Nanobody variants against a bacterial antitoxin

The target is the antitoxin component of a bacterial toxin-antitoxin system.

Target sequence: MNGGHITPVHPGEVLKDELEETGISQPALAKHIGVLPEIISEICRGRQGINPEMAVRLSRALGGTPQFWLNLQNNWELSQLSYDNFDNIKRIAA

Starting nanobody, numbered sequentially rather than by an antibody scheme: QVQLQESGGGLVQPGGSLRLSCAASGFTFSKSAMSWVRQAPGEGREWVSFISSSGDHAYYARSVKGRFTIARDNVKNTLYLLMDSLKSDDTAVYYCARIRFSVRSSPMTVHWGQGTQVTVSS

Modelled complex:
Amino acid sequence: MNGGHITPVHPGEVLKDELEETGISQPALAKHIGVLPEIISEICRGRQGINPEMAVRLSRALGGTPQFWLNLQNNWELSQLSYDNFDNIKRIAA
Amino acid sequence: QVQLQESGGGLVQPGGSLRLSCAASGFTFSKSAMSWVRQAPGEGREWVSFISSSGDHAYYARSVKGRFTIARDNVKNTLYLLMDSLKSDDTAVYYCARIRFSVRSSPMTVHWGQGTQVTVSS
């Protein structure tokens, strides 16, 4: 973690927060963007990530950019790693 | 109006334990992800832990993993941080934080409480 203002949060938490603010239900969002409701619910439950196609669909419906959603996904995935597992990888000498 | 009130801090010896609480109001607590953040003297704020709105996912900073436990009670609208095996490096003001994202503004909007002081000294 960079120690700044960024919190490692699953993109589904952000999606739930946005839907609450706008008053849009998960089924209504799914219908609007042309996906099965299960896909939206799995993302919101943190069981499924956001791929580039979904990032485009969400940005079109809710605003922002596909990069906004993809950066959330990347930050979350990095936060789930135990960096101790990689301690044996040394910097390559210049 | 979002209100977050931390409590449970105090003076404790190294190796000791504390439980911090945060009472939340002014928003739908059960639909918000929550965090604990701390600030040691002379340092910037450090994310300590995060918990999903349902409580299904928790994340911990490397410095506290295995020693701290975040929990929430969505009936009482209360966030907790159980701190075990405390060290002097854990001395800080601890803040409860509500995390908000907006696709239309800055990447993250965070609401903070007033903080509760935790002091770990021998």
């Amino acid at each position: 973690m960079n120690g700044g203002h960024i919190t490692p949060v699953h993109p589904g938490e952000v999606l739930k927060d946005e839907l609450e603010e706008t008053g849009i239900s998960q089924p209504a969002l799914a219908k609007h963007i042309g996906v099965l409701p299960e896909i939206i619910s799995e993302i919101c439950r943190g069981r499924q990530g956001i791929n580039p196609e979904m990032a485009v669909r969400l940005s079109r419906a809710l605003g922002g950019t596909p990069q906004f959603w993809l950066n959330l996904q990347n930050n979350w995935e990095l936060s789930q790693l135990s960096y101790d597992n990689f301690d044996n990888i040394k910097r390559i000498a210049a | 109006q979002v209100q977050l009130q931390e409590s449970g801090g105090g003076l404790v010896q190294p190796g000791g334990s504390l439980r911090l609480s945060c009472a939340a109001s002014g928003f739908t607590f059960s639909k918000s992800a929550m965090s604990w953040v701390r600030q040691a003297p002379g340092e910037g704020r450090e994310w300590v832990s995060f918990i999903s709105s349902s409580g299904d996912h928790a994340y911990y900073a490397r410095s506290v993993k295995g020693r701290f436990t975040i929990a929430r009670d969505n009936v009482k609208n209360t966030l907790y941080l159980l701190m075990d095996s405390l060290k002097s490096d854990d001395t800080a003001v601890y803040y409860c934080a509500r995390i908000r994202f907006s696709v239309r503004s800055s990447p993250m909007t965070v609401h903070w409480g007033q903080g509760t002081q935790v002091t770990v000294s021998s």

All structures and binding effects described here are computed, not measured.

1. The first variant carries V103I in CDR3, where the starting valine rests against target E18, G63, F68 and W69. With this mutation in the binder, predicted affinity holds, and the starting design remains the incumbent. Isoleucine keeps those contacts and reaches target L62, while binder R100 stops packing against target D17. The site appears to accept an extra methyl group without rewarding it.

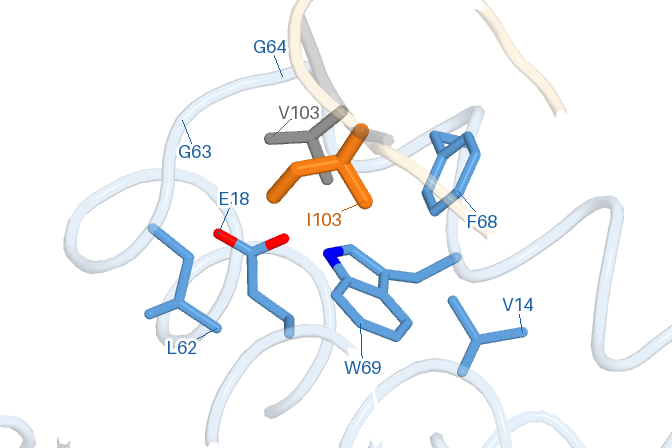
V103I among target E18, L62, G63, F68 and W69, with the old side chain gray, the new one orange and target residues blue. Dashes in these pictures mark polar contacts in a single prediction; the discussion ignores those that don't recur across predictions.

2. S52N and S53N alter adjacent CDR2 serines. The first only grazes target E13, and the second hydrogen-bonds to target E13 and K16. Following these mutations, the binder is predicted to bind more strongly, and it becomes the incumbent. In a shifted pose, binder N52, H57 and Y59 all hydrogen-bond to target E13, while N53 has no steady contact and R100 loses its salt bridge to target D17. Gathering donors around one carboxylate may outweigh the losses, though this variant does not separate the two mutations.

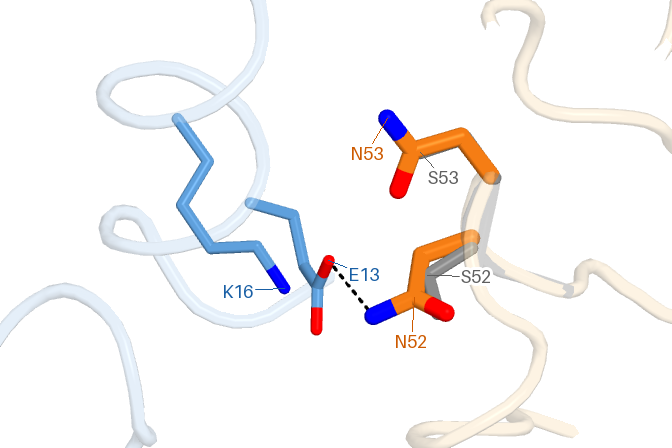
S52N and S53N beside target E13 and K16, with the old binder overlaid on the new pose.

3. F101R and V103L change CDR3. The phenylalanine contacts target I6, V9 and V14 and bonds to D17 through its backbone, while the valine meets target E18, L62, F68 and W69. According to the structural model, the pair greatly decreases binding. No reliable pose emerges. Placing a charge on a hydrophobic surface is a plausible cause, but the leucine may contribute.

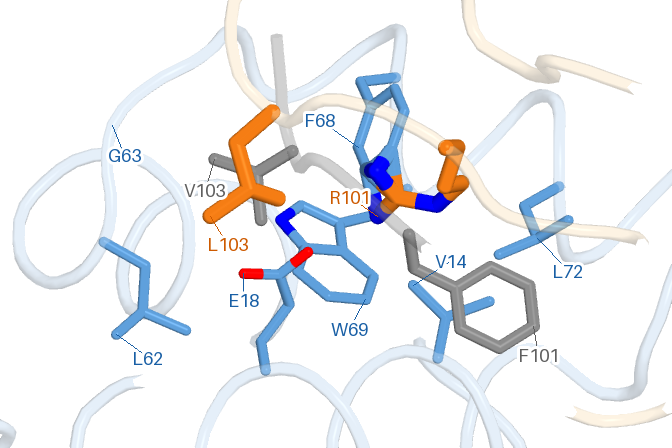
F101R and V103L with target V14, E18, L62, F68 and W69.

4. F50M and H57W replace two CDR2 rings. Binder F50 lies against target V9 and E13, and binder H57 hydrogen-bonds to target E13 and the backbone of target R45. The variant is likely a far poorer binder than the incumbent. The model cannot place it with confidence, so the loss of a flat packing surface and the bulk of tryptophan both remain possible explanations.

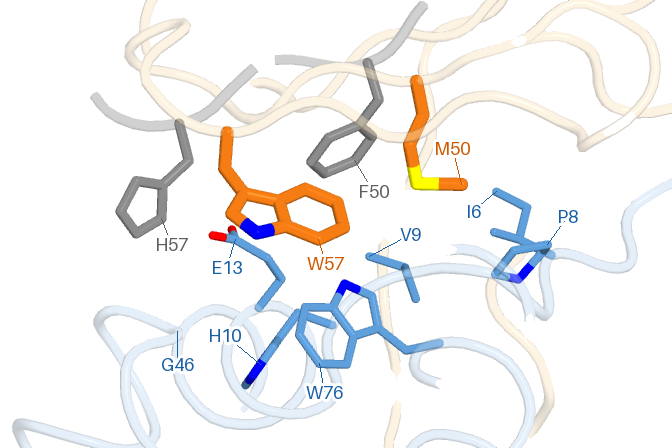
F50M and H57W with target P8, V9, H10, E13 and G46.

5. A58T changes a CDR2 alanine that has no lasting contact with the target. When threonine takes its place, predicted affinity stays about level, and the incumbent is kept. The threonine finds no partner either. Binder W47 loses contact with target I6, and binder N52 its hydrogen bond to target E13, apparently at little cost.

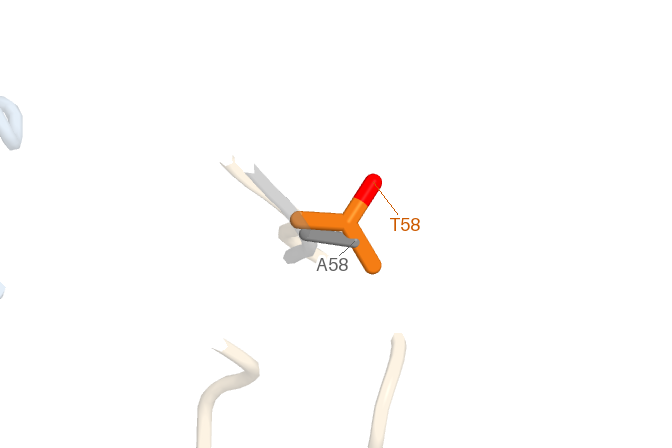
A58T, with no target residue near enough to be drawn.

6. Y59L replaces a CDR2 tyrosine that touches target V9, H10, E13 and W76 and hydrogen-bonds to E13. After this mutation, the binder is expected to bind far more weakly. It has no dependable pose. Leucine is shorter and lacks both ring and hydroxyl, which suggests that hydrophobicity alone is not enough here.

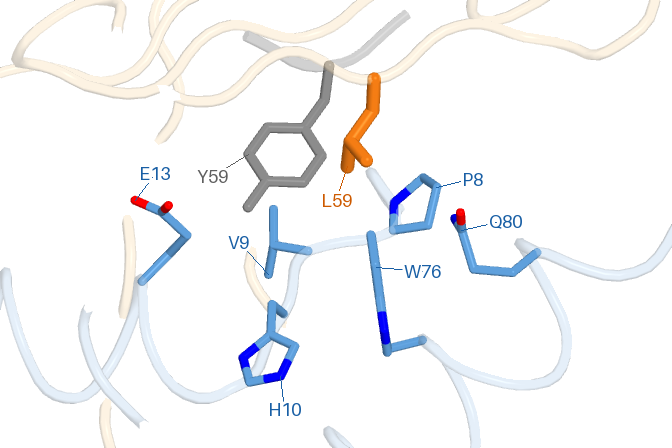
Y59L with target P8, V9, H10, E13 and W76.

7. M108T alters a CDR3 methionine that does not steadily engage the target. In the model, binding is essentially unaffected, and the incumbent stands. Threonine is equally uninvolved, probably explaining why the change in size and polarity matters so little.

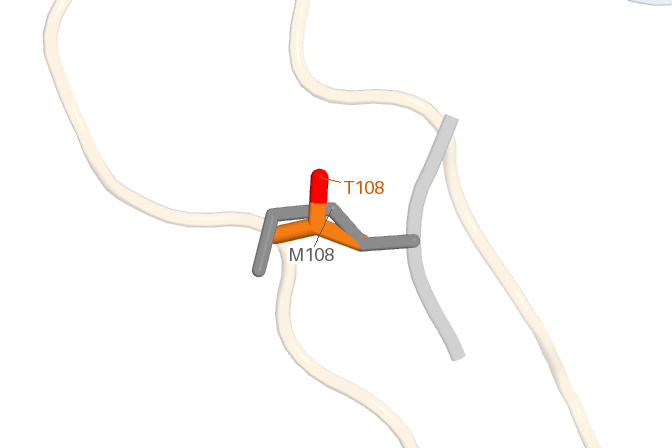
M108T, with the old binder overlaid on the new pose and no target residue in range.

8. P107I replaces a CDR3 proline that makes no persistent target contact. This variant is likely a far better binder than the incumbent, and takes its place. The isoleucine only brushes target F68, but the pose shifts. Binder W47 moves from target I6 to P8, binder I99 meets target T7, and binder N53 hydrogen-bonds to target E20. Binder Y59 leaves target V9, and F101 loses its backbone bond to target D17. Since the new side chain touches so little, the gain may come from lifting proline's backbone constraint and letting the loop settle differently.

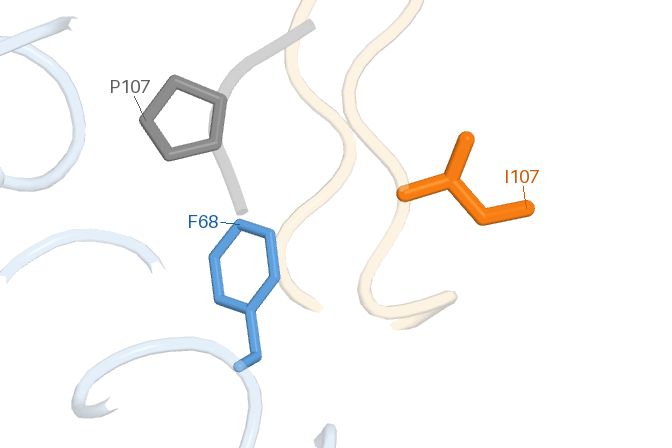
P107I near target F68, with the old binder overlaid on the new pose.

9. S106A removes the hydroxyl of a CDR3 serine that hydrogen-bonds to the backbone of target T65 and leans on F68. With alanine in the binder, predicted affinity falls steeply. The F68 contact survives, but the hydrogen bond is gone, and in the shifted pose binder I99 and F101 leave target T7 and V9, respectively. The hydroxyl probably anchors the loop.

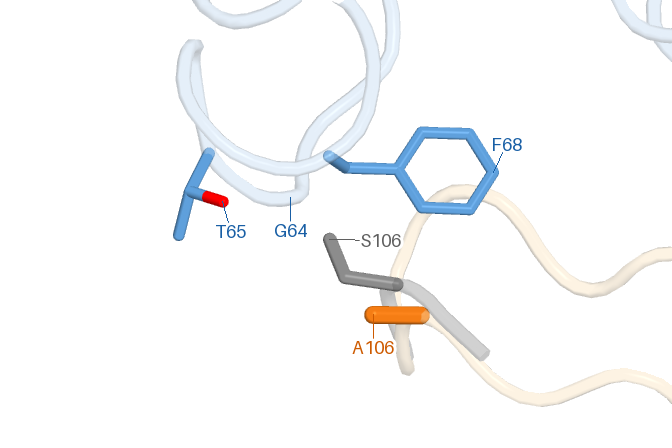
S106A beside target G64, T65 and F68.

10. S35D puts an acid in CDR1, where the serine lightly touches target T7. Following this mutation, modelled binding is much weaker. Aspartate touches T7 just as lightly, but binder I99 loses its packing there, while binder V103 gains target F68. These small changes hardly explain so large a loss; the cost of partly burying a charge might.

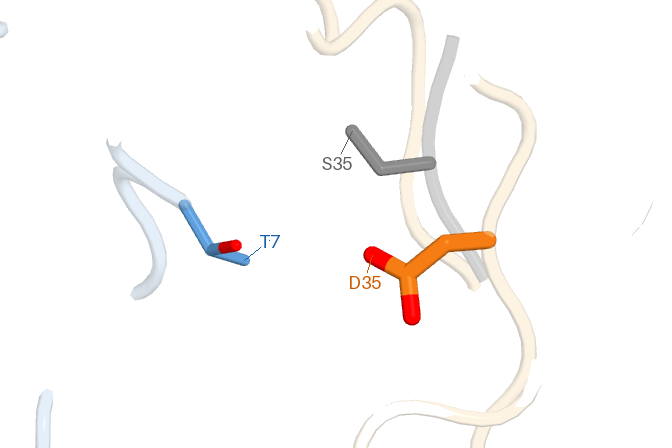
S35D beside target T7.

11. N52R replaces the CDR2 asparagine that hydrogen-bonds to target E13. According to the model, the mutation decreases binding. Arginine forms salt bridges with target E13, D17 and E20, yet it also sits close to the positive target K16. Binder D56 loses its salt bridge to that lysine, N53 its bond to target E20, and H57 its packing on target E13. Repulsion and a disturbed network seem to cost more than the new ion pairs return.

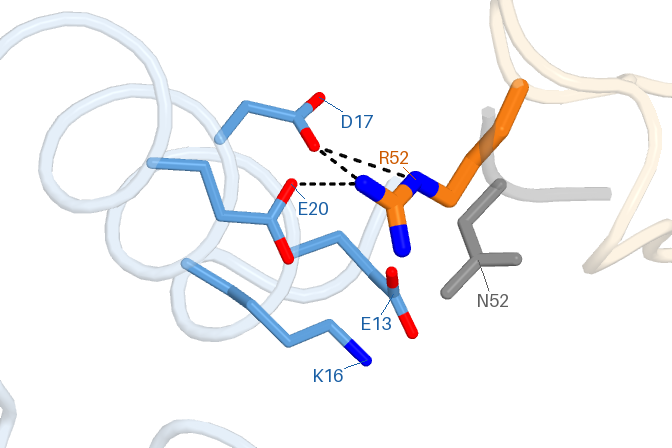
N52R among target E13, K16, D17 and E20.

12. F101L and R104N both lie in CDR3. The phenylalanine covers target V9 and V14, and the arginine skims target L62, G63 and G64. Together they likely make a much poorer binder than the incumbent. The pose moves, and leucine trades the two valines for target F68, while asparagine skims the same residues as before. Losing the aromatic ring is the more visible suspect, although the lost charge cannot be excluded.

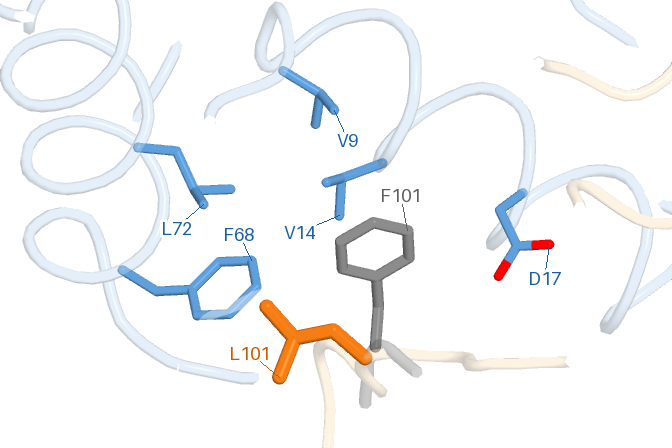
F101L with target V9, V14, D17, F68 and L72.

13. S106D returns to the binder serine that contacts target F68 and the T65 backbone. When aspartate goes in, computed affinity drops sharply. As with alanine, the F68 contact persists, the hydrogen bond disappears, and the pose shifts, taking binder I99 off target T7 and F101 off target V9. A carboxylate cannot donate a hydrogen bond, which may be why it cannot stand in for the hydroxyl.

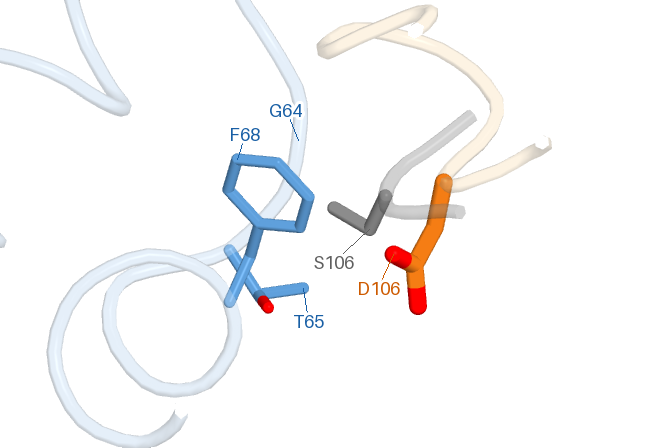
S106D beside target G64, T65 and F68.

14. F101Y adds a hydroxyl to the CDR3 ring that lies on target V9 and V14. Following this mutation, the binder is predicted to bind more strongly, and it becomes the incumbent. Tyrosine retains both valine contacts, while binder V110 and W112 reach target T7 and binder H57 reaches target K16. The hydroxyl has no evident target partner, so the benefit may come from slightly better seating around a preserved aromatic contact.

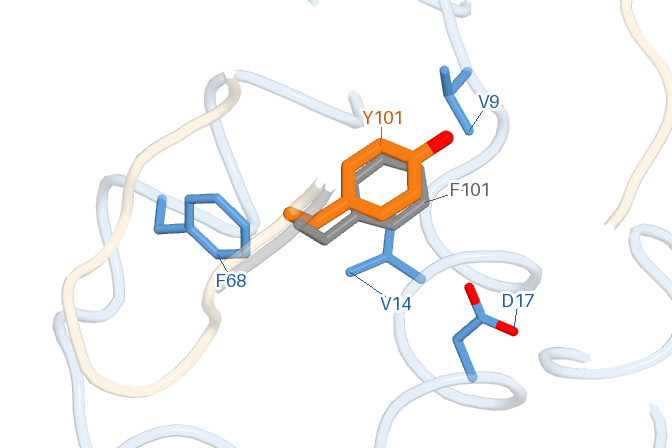
F101Y with target V9, V14, D17 and F68.

15. N53S restores the original CDR2 serine, at a position that now only grazes target D17 and E20. The model has binding about unchanged, so the incumbent keeps its asparagine. Serine grazes D17 alone, and among several small rearrangements binder Y101 gains a hydrogen bond to that aspartate. The indifference of position 53 suggests that S52N mattered more in variant 2, although the surroundings have since changed.

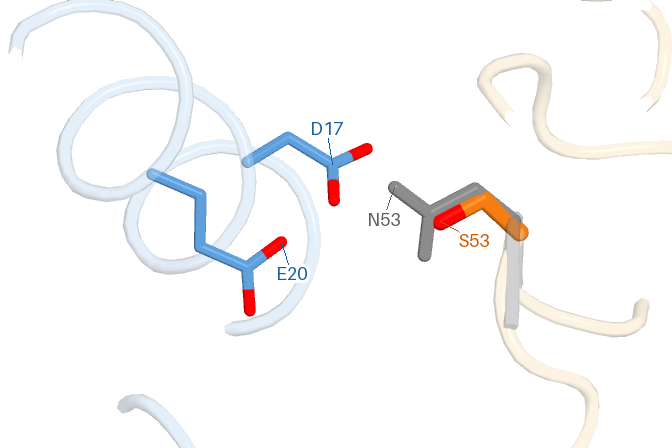
N53S near target D17 and E20.

16. Y101R exchanges the CDR3 tyrosine on target V9 and V14 for a flexible, charged side chain. The result is likely a far weaker binder than the incumbent. Arginine leaves both valines and scarcely reaches target I6. As the pose shifts, binder R45 loses target I6, and binder W47 loses target W76 and S79. Made alone here, the substitution supports the inference that this nonpolar patch suits a ring much better than a charge.

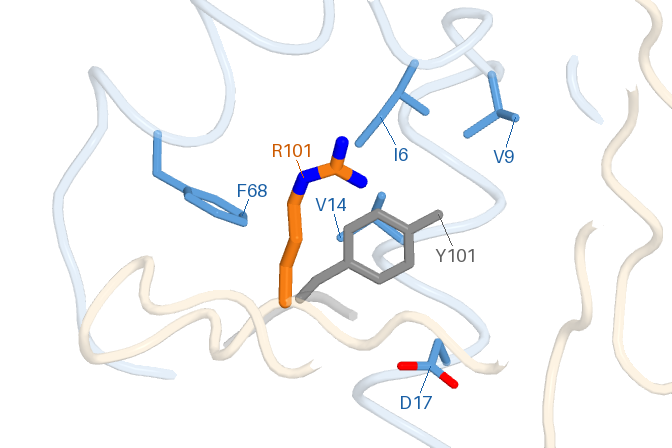
Y101R with target I6, V9, V14, D17 and F68.

17. N52E and S106N change two of the binder's hydrogen-bonding residues, whose partners are target E13 and the target T65 backbone, respectively. With both in place, predicted affinity falls a long way, and no trustworthy pose is found. Glutamate could repel E13, and asparagine could be too large for the serine's site, but their effects cannot be separated.

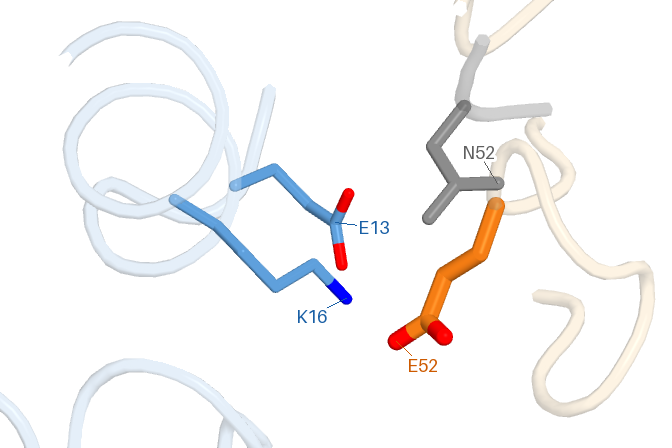
N52E with target E13 and K16.

18. S102G and S106T replace two CDR3 serines. The first brushes target F68, and the second packs against it while bonding to the target T65 backbone. After these mutations, the binder is expected to bind much more weakly. Glycine makes no steady contact, and threonine keeps F68 but misses the hydrogen bond despite its hydroxyl. The pose shifts and the framework contacts rearrange. Threonine's branch may misdirect the hydroxyl, glycine may loosen the loop, or both.

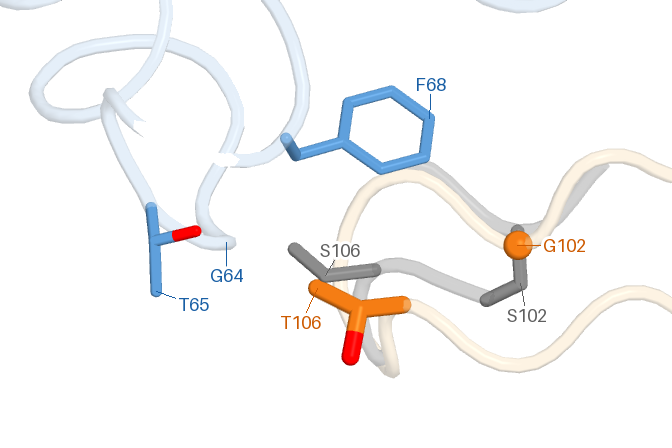
S102G and S106T beside target G64, T65 and F68.

The best design overall is variant 14, which carries S52N, S53N, F101Y and P107I. It is predicted to bind far better than the starting design, and its interface is modelled with confidence.

Final sequence: QVQLQESGGGLVQPGGSLRLSCAASGFTFSKSAMSWVRQAPGEGREWVSFINNSGDHAYYARSVKGRFTIARDNVKNTLYLLMDSLKSDDTAVYYCARIRYSVRSSIMTVHWGQGTQVTVSS

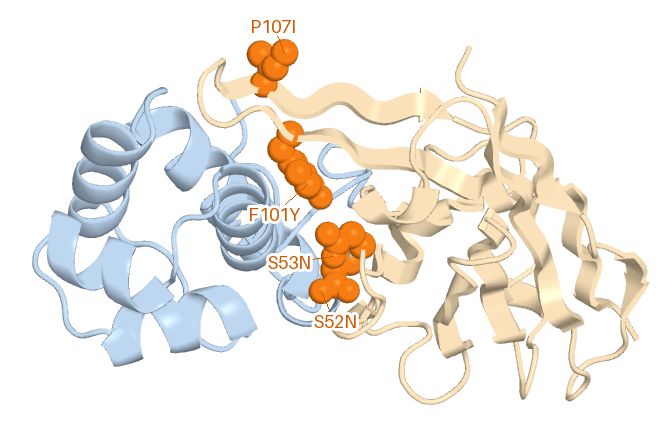
The whole final complex, with the target pale blue, the binder pale orange and the side chains that differ from the start as orange spheres.

The predictions favor a binder that surrounds target E13 with hydrogen-bond donors from CDR2: N52, H57 and Y59. That tyrosine also packs against target H10 and W76, and leucine is a poor substitute for it. Nearby, binder F50 covers target V9 and E13, and binder D56 pairs with target K16.

In CDR3, they favor an aromatic ring at 101 over target V9 and V14, with tyrosine ahead of phenylalanine. Valine or isoleucine suits position 103, beside target E18 and W69. Serine is preferred at 106, where it bonds to the target T65 backbone, and isoleucine is much preferred to proline at 107. Binder R45, W47, I99, V110 and W112 add packing along target I6 to P8, and binder R62 rests on target Q80 to S82, though none of these positions is varied.

The substitutions tried at binder positions 53, 58 and 108 make little predicted difference on their own. The changes to avoid are those that remove the ring at 59 or 101, replace the serine at 106, or introduce aspartate at 35 or arginine at 52, even though that arginine offers new salt bridges to an acidic surface.